Nanobody substitutions against a MarR family regulator

This site on a MarR family DNA-binding transcriptional regulator from Bacillota poses a mixed chemical problem. Its strands and loops expose hydrophobic side chains beside polar backbone groups, with arginines nearby and acidic residues on the flanking helices. A binder has to cover the nonpolar surface while compensating for the water it strips from everything else. Every structure and outcome here is inferred by computation, and none is measured.

Target sequence: MKDFNIDDSLGFIVAKTNYFMKTYFSKLIKDNGLNVTTEQWAILNAIYHNPGASQTDLARACLKDKTNVTRILDLLVKKGYVVRNIDINDRRIYSITLTEQGENALELLIEISNNANKACISDLNKDEYQELVRSLRIISSSIEKLL

Starting nanobody: EVQLVESGGGVVQPGGSLRLSCAASGFSVRYAVLYWYRQAAGIERELIASIIRRDYTQYVDSVKGRFTISRDNSENTMYLQMNSLRAEDTGLYYCAKQDVESSARADTSEDIELVWGQGTLVTVSS

Computed backbone of the complex, before any changes:
């Protein structure tokens, strides 16, 4: 195991980068007066792109277990951002959608996310950023096939 | 007071069309979660169509492609356009509004409370 340094491992670098990006995004959300966690942001975004999805569908989309998604949805319902609807095909599940307040909050969160992304790429040129994103997508796709 | 009044039912030949209306008062249809149900003789009410935020719609397979749910915010009215009607579509048609407060507390979709209209009769006969 010569010359191994965990600081140079892909898994550690990705985890550390994600931690800093999430921490900075959380700071910007708070600075804009929103009481929304990055987990709540992820669920709101998933609902927007999958209108009428069930909690099971959302769990799959967000790579989270169903219990965790249900807990987050409960919080978002209490905040008035999300509403549960009768699913036409299965009474045991809900069809999940954003409220008007939820859509307005998401619109602001997207703006904040874009501003956070600009900060992230300020030390990268355009080609470096594009290649990074492309490479990460390749890795994710390759690993998903192995699961 | 929340009220829903259906109209537009009647007698029609197979293959014909009808447009049902659900006039709302006491709330705005723009922000509401709204449903159409139907009830044939001797059968429980069946949910057949829904319209929710951003005009997302769902239909049961038996009506998909033939029925279209919509709303007109300026008239505060929900509609059900029914085309290619069949004898099996005969029944009493109800509009319903989802209660926001009960849906916030619901553990299952069965716990979601609805406000109902009086119903309008559709008869498809040759």
């Amino acid at each position: 195991m010569k010359d191994f340094n965990i600081d140079d491992s892909l898994g550690f670098i990705v985890a550390k980068t994600n931690y800093f990006m999430k921490t900075y995004f959380s700071k910007l959300i708070k600075d804009n007066g929103l009481n929304v966690t990055t987990e709540q942001w992820a669920i709101l975004n998933a609902i927007y792109h999958n209108p009428g999805a069930s909690q099971t569908d959302l769990a799959r989309a967000c790579l989270k277990d169903k219990t965790n998604v249900t807990r987050i949805l409960d919080l978002l319902v209490k905040k008035g951002y999300v509403v549960r609807n009768i699913d036409i095909n299965d009474r045991r599940i809900y069809s999940i959608t954003l409220t008007e307040q939820g859509e307005n909050a998401l619109e602001l969160l997207i703006e904040i996310s874009n501003n956070a992304n600009k900060a992230c790429i300020s030390d990268l040129n355009k080609d470096e950023y594009q290649e990074l994103v492309r490479s990460l997508r390749i890795i994710s796709s390759s690993i998903e096939k192995l699961l | 007071e929340v009220q829903l009044v259906e109209s537009g039912g009647g007698v029609v030949q197979p293959g014909g069309s009808l447009r049902l209306s659900c006039a709302a008062s006491g709330f705005s249809v723009r922000y509401a979660v709204l449903y159409w149900y139907r009830q044939a003789a001797g059968i429980e009410r069946e949910l057949i169509a829904s319209i929710i935020r951003r005009d997302y719609t769902q239909y049961v397979d038996s009506v998909k492609g033939r029925f279209t749910i919509s709303r007109d915010n300026s008239e505060n009215t929900m509609y059900l356009q029914m085309n290619s009607l069949r004898a099996e579509d005969t029944g009493l048609y109800y509009c319903a509004k989802q209660d926001v407060e009960s849906s916030a507390r619901a553990d299952t979709s069965e716990d979601i409370e609805l406000v109902w209209g009086q119903g309008t009769l559709v008869t498809v006969s040759s």

Numbering runs sequentially along each chain, without an antibody scheme. At the start, binder Tyr35, Ile112 and Leu114 gather around target Ile86, while binder Leu47, Gln58 and Val60 meet target Ile88. CDR2 reaches target Glu103, and the CDR3 backbone hydrogen-bonds to target Tyr94. This design is the current lead until a variant outranks it.

Round 1 changes CDR2 arginine 53 to histidine, and predicted affinity is about the same. Arginine touches target Thr99 and Glu100 and forms a salt bridge with Glu103. Histidine shifts to target Thr97 and Leu98 and hydrogen-bonds to Glu103, which may compensate. Like every neutral substitution here, it is not carried forward.

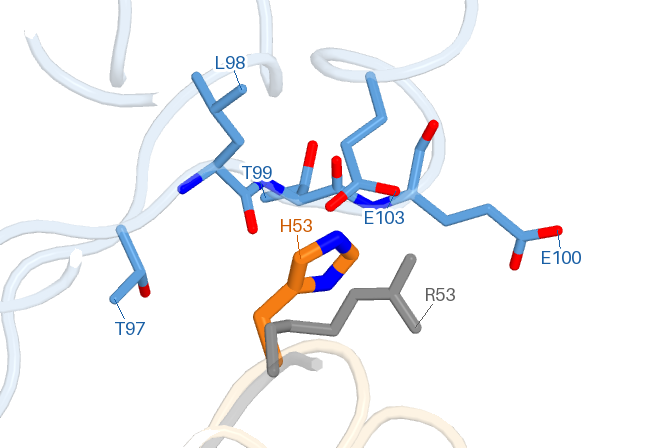
Arginine 53 to histidine, with the old side chain gray, the new one orange, and target Thr97, Leu98, Thr99, Glu100 and Glu103 blue. In every panel, a dashed line is a polar contact in that particular model; the description keeps to bonds found in a majority of the models.

In round 2, serine 103 to valine in CDR3 is computed to be unfavorable and is dropped. Serine only grazes target Val83 and Arg84. The variant cannot be placed reliably on the target, so contacts do not explain the loss.

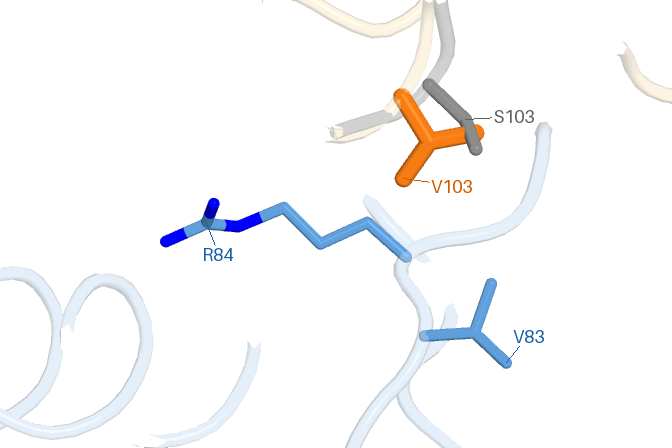
Serine 103 to valine, with target Val83 and Arg84.

Round 3 takes CDR1 valine 33 to threonine, and the modelled interface holds level. Threonine keeps valine's branched shape and its contact with target Asn85, adding a hydrogen bond that may only repay the cost of burying a hydroxyl.

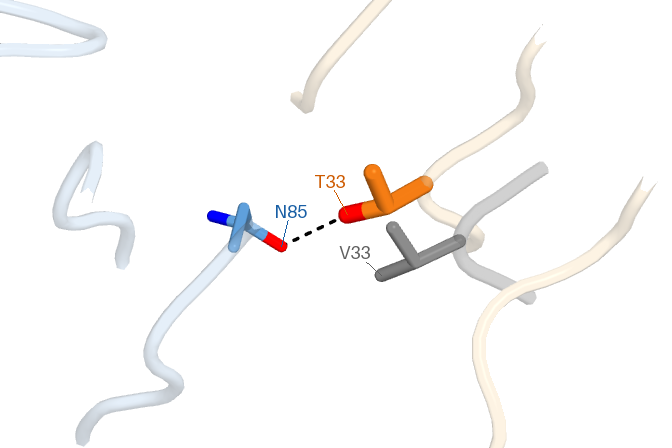
Valine 33 to threonine, with target Asn85.

Arginine 54 to glycine in CDR2, round 4, leaves predicted affinity essentially unchanged. Contact with target Tyr48 and a salt bridge to target Glu103 both disappear. Binder Arg53 also pairs with that glutamate in the current lead, perhaps making this bridge dispensable.

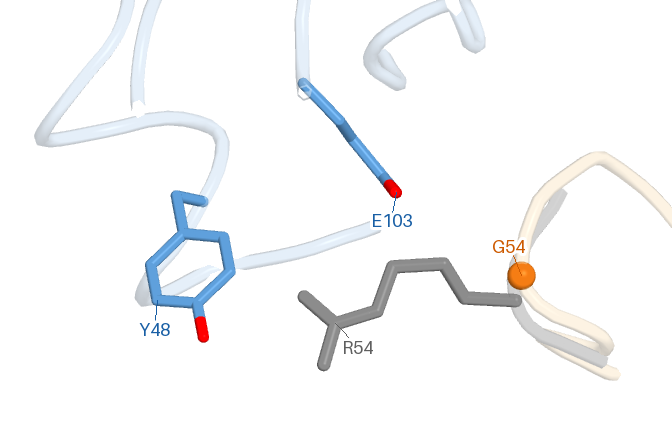
Arginine 54 to glycine, with target Tyr48 and Glu103.

Round 5, CDR1 tyrosine 35 to phenylalanine, is computed to be neutral. The ring still rests against target Ile86 but loses its hydrogen bond to that residue's backbone. Binder Gln98 picks up a bond to the same backbone, possibly filling the gap.

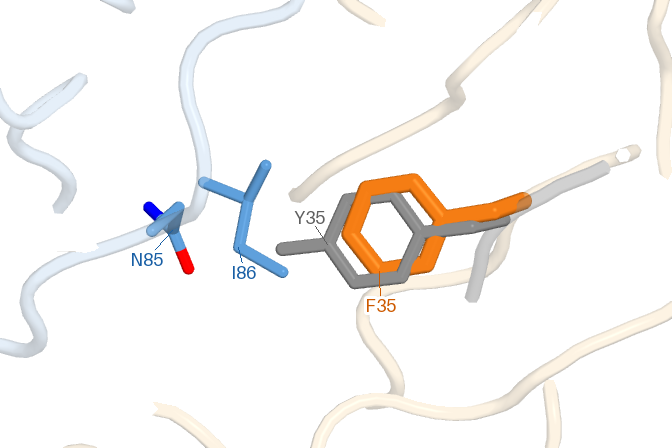
Tyrosine 35 to phenylalanine, with target Asn85 and Ile86.

With serine 109 to asparagine in CDR3, round 6 gives similar predicted affinity. Both residues lie against target Ile86 and Arg91, but asparagine lacks the hydrogen bond to the Arg91 backbone. A new bond between binder Gln58 and target Asp87 may offset this.

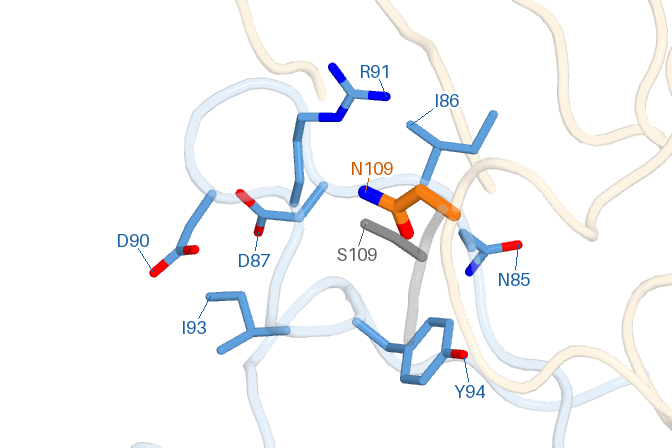
Serine 109 to asparagine, with target residues including Ile86, Asp87 and Arg91.

Round 7 changes CDR3 threonine 108 to lysine, and the modelled interface is no better or worse. The backbone hydrogen bond to target Tyr94 gives way to a glancing contact, suggesting that this bond contributes little.

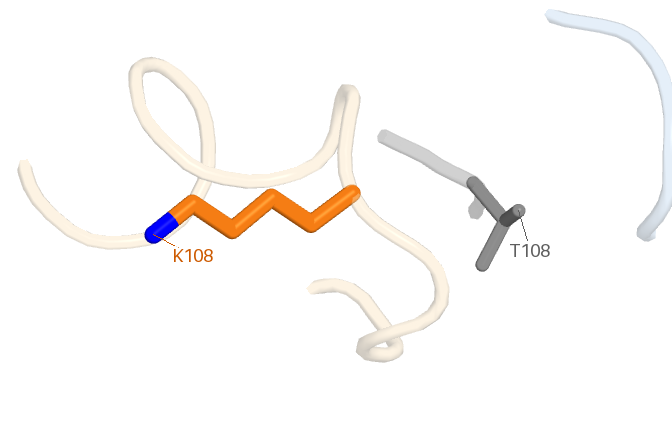
Threonine 108 to lysine, with the old binder overlaid on the new pose and no target residue near enough to draw.

In round 8, threonine 108 to valine is computed to make little difference. The bond to target Tyr94 survives, as a backbone interaction can without a side-chain hydroxyl. Elsewhere, binder Arg53 loses contact with target Thr99.

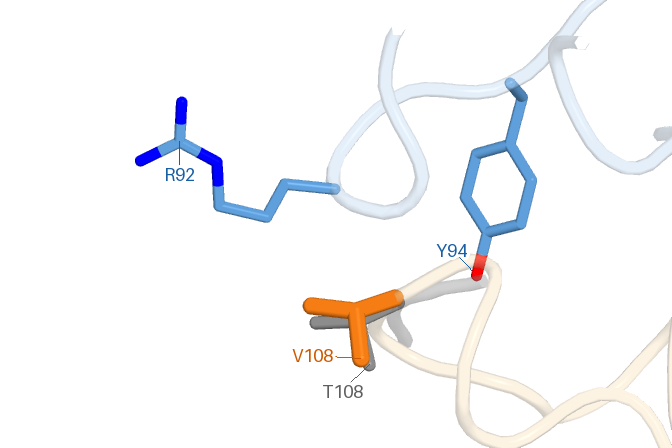
Threonine 108 to valine, with target Arg92 and Tyr94.

Round 9 takes CDR2 tyrosine 59 to phenylalanine, and predicted affinity stays level. Either ring merely brushes target Ile88. Binder Ser109 and Glu110 gain hydrogen bonds to the backbone of target Ile93 and Arg91, respectively, without evident benefit.

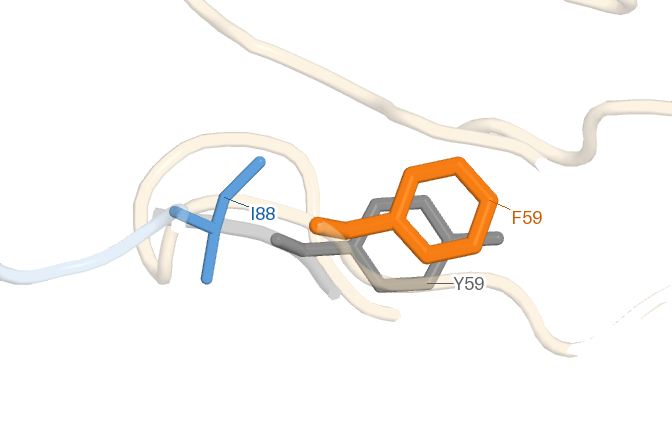
Tyrosine 59 to phenylalanine, with target Ile88.

Alanine 104 to aspartate in CDR3, round 10, is neutral in the model. Alanine skims target Val77 and Arg84, whereas aspartate settles against Val77. Contacts lost elsewhere, with target Asn85, Arg91 and Tyr94, may cancel any gain.

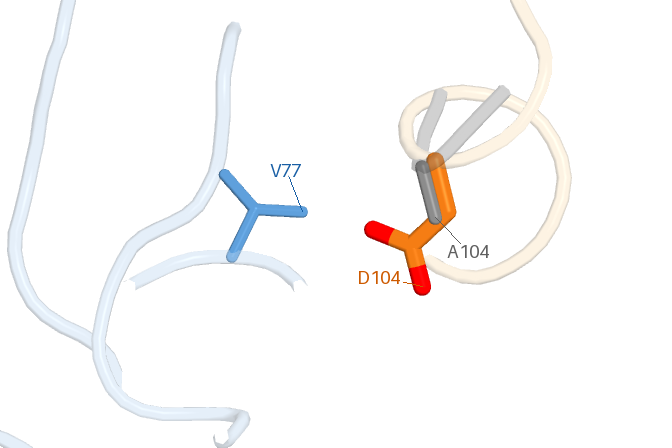
Alanine 104 to aspartate, with target Val77.

Round 11 changes tyrosine 59 to isoleucine, with no clear shift in predicted affinity. Contact with target Ile88 remains marginal. Together with the phenylalanine result, this suggests a peripheral position that needs neither hydroxyl nor ring.

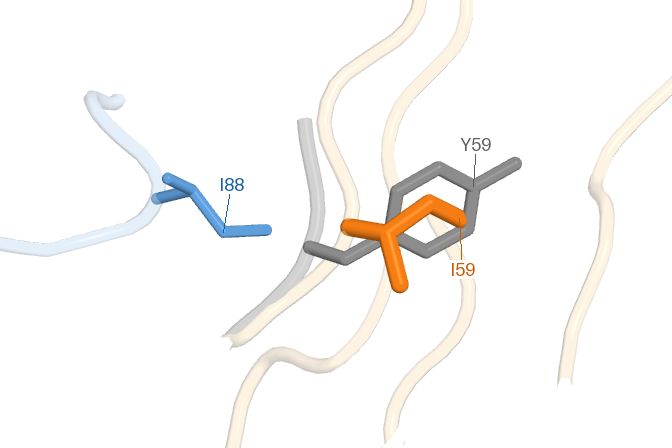
Tyrosine 59 to isoleucine, with target Ile88.

In round 12, CDR1 tyrosine 31 to leucine leaves the modelled interface comparable. Leucine leans on target Glu100 as tyrosine does, so an aliphatic group apparently suffices for this contact. The starting design remains the current lead.

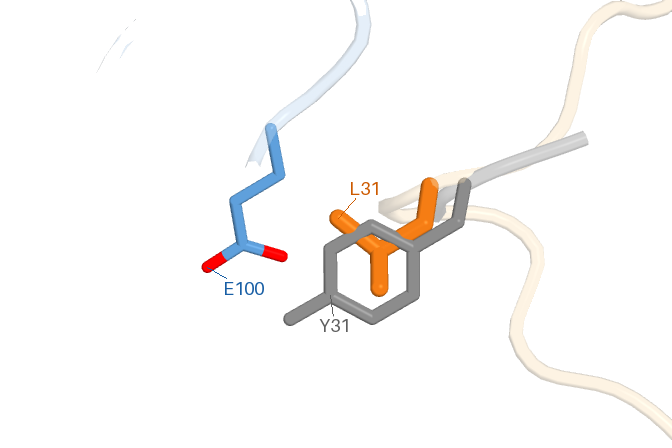
Tyrosine 31 to leucine, with target Glu100.

Round 13 takes CDR1 valine 33 to serine, and predicted affinity is higher. A hydrogen bond to target Asn85 replaces nonpolar contact with it. Threonine makes that bond without benefit, so serine's advantage may lie in offering a hydroxyl on a smaller, unbranched side chain. Other contacts also shift: binder Gln58 bonds to target Asp87 and binder Arg54 meets target Pro51, while some packing against target Arg91, Tyr94 and Thr99 is lost. This variant becomes the current lead.

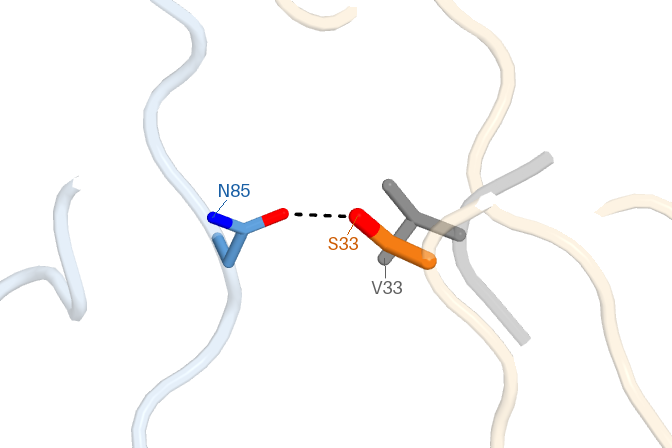
Valine 33 to serine, with target Asn85.

In round 14, CDR3 aspartate 107 to arginine is computed to be favorable. Aspartate engages target Tyr94 through its backbone, while arginine reaches a target helix, lying against Thr70 and forming a salt bridge with Asp74. That pairing plausibly outweighs repulsion from nearby target Arg84. Binder Ala104 also gains a backbone hydrogen bond to target Arg84, and binder Thr108 meets target Arg92, although binder Tyr31 and Arg53 lose some contact. Arg107 joins Ser33 in the current lead.

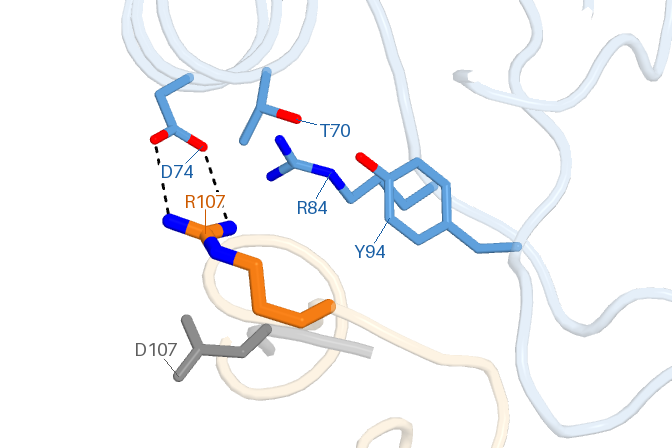
Aspartate 107 to arginine, with the old binder overlaid on the new pose, beside target Thr70, Asp74, Arg84 and Tyr94.

Round 15 changes arginine 107 to lysine, and predicted affinity hardly moves. Lysine gives up target Thr70 and Asp74 and only grazes target Gln55 and Tyr94. The salt bridge alone therefore cannot explain the previous gain. Positive charge, or simply removing aspartate, may matter more. Arginine stays.

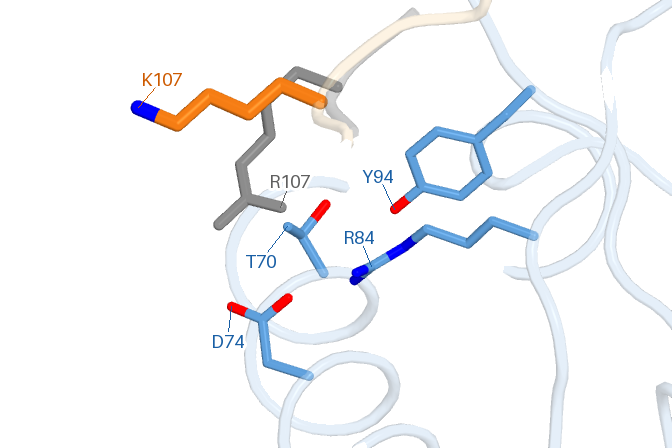
Arginine 107 to lysine, with target Thr70, Asp74, Arg84 and Tyr94.

Arginine 53 to lysine in CDR2, round 16, is computed to be an even exchange. Lysine preserves the charge and the salt bridge to target Glu103, while trading contact with target Glu100 for Thr99.

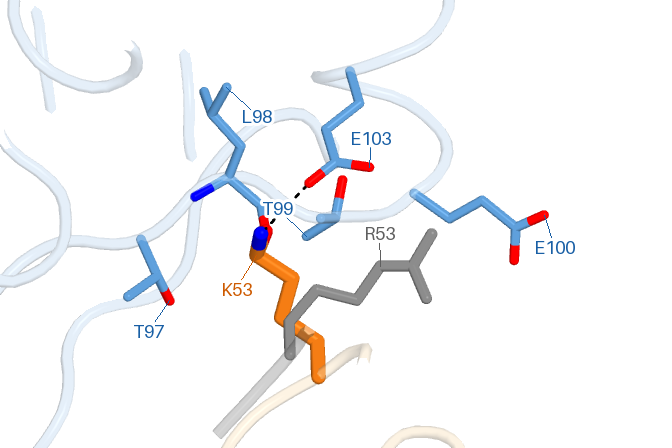
Arginine 53 to lysine, with target Thr97, Leu98, Thr99, Glu100 and Glu103.

Round 17 takes arginine 53 to glycine, and the modelled interface improves. Glycine forfeits the contact with target Glu100 and the bridge to Glu103, only brushing Thr97 and Leu98. However, binder Arg30 now forms a salt bridge with target Glu100, and binder Tyr31 settles against target Thr99 and Glu100. Removing the side chain may let CDR1 approach in a way that arginine, histidine and lysine do not. The substitution is kept.

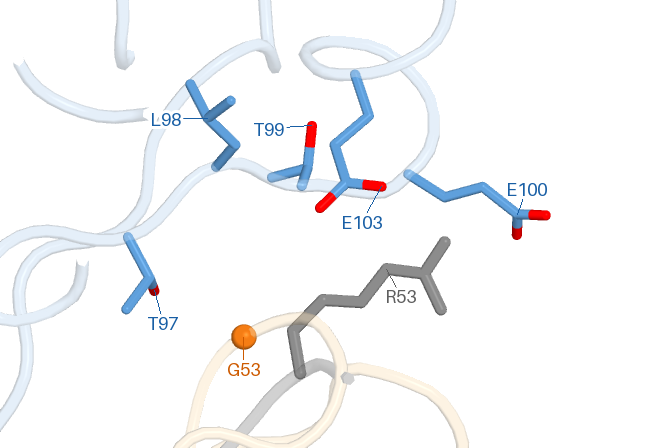
Arginine 53 to glycine, with target Thr97, Leu98, Thr99, Glu100 and Glu103.

The best design overall combines valine 33 to serine, arginine 53 to glycine and aspartate 107 to arginine. Its predicted affinity is far higher than the starting design's, and its interface is modelled with confidence.

Final sequence: EVQLVESGGGVVQPGGSLRLSCAASGFSVRYASLYWYRQAAGIERELIASIIGRDYTQYVDSVKGRFTISRDNSENTMYLQMNSLRAEDTGLYYCAKQDVESSARARTSEDIELVWGQGTLVTVSS

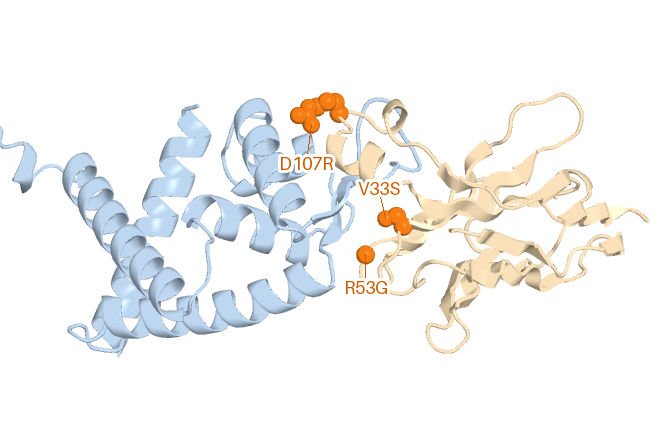
The whole final complex, with the target pale blue, the binder pale orange and the side chains that differ from the start as orange spheres.

The predictions favor a binder that covers the target's loop isoleucines and hydrogen-bonds to the backbone around them. Binder Tyr35, Ile112 and Leu114 cover target Ile86, and binder Leu47, Gln58 and Val60 cover target Ile88, while binder Gln98, Ser109 and Glu110 engage the target backbone. Most of these positions are never varied, so their importance is inferred from structure.

Around that core, the models prefer a small hydroxyl side chain at binder position 33 facing target Asn85, and a basic residue at 107, where arginine can reach target Asp74. They also prefer glycine at 53, with binder Arg30, Tyr31 and Arg54 meeting the acidic patch of target Glu100 and Glu103. Binder positions 31, 35, 54, 59, 104, 108 and 109 tolerate the substitutions tried in the starting design. The predictions argue against valine at binder position 103, aspartate at 107, branching at 33 and bulk at 53, and against assuming that an added hydrogen bond or salt bridge is a gain in itself.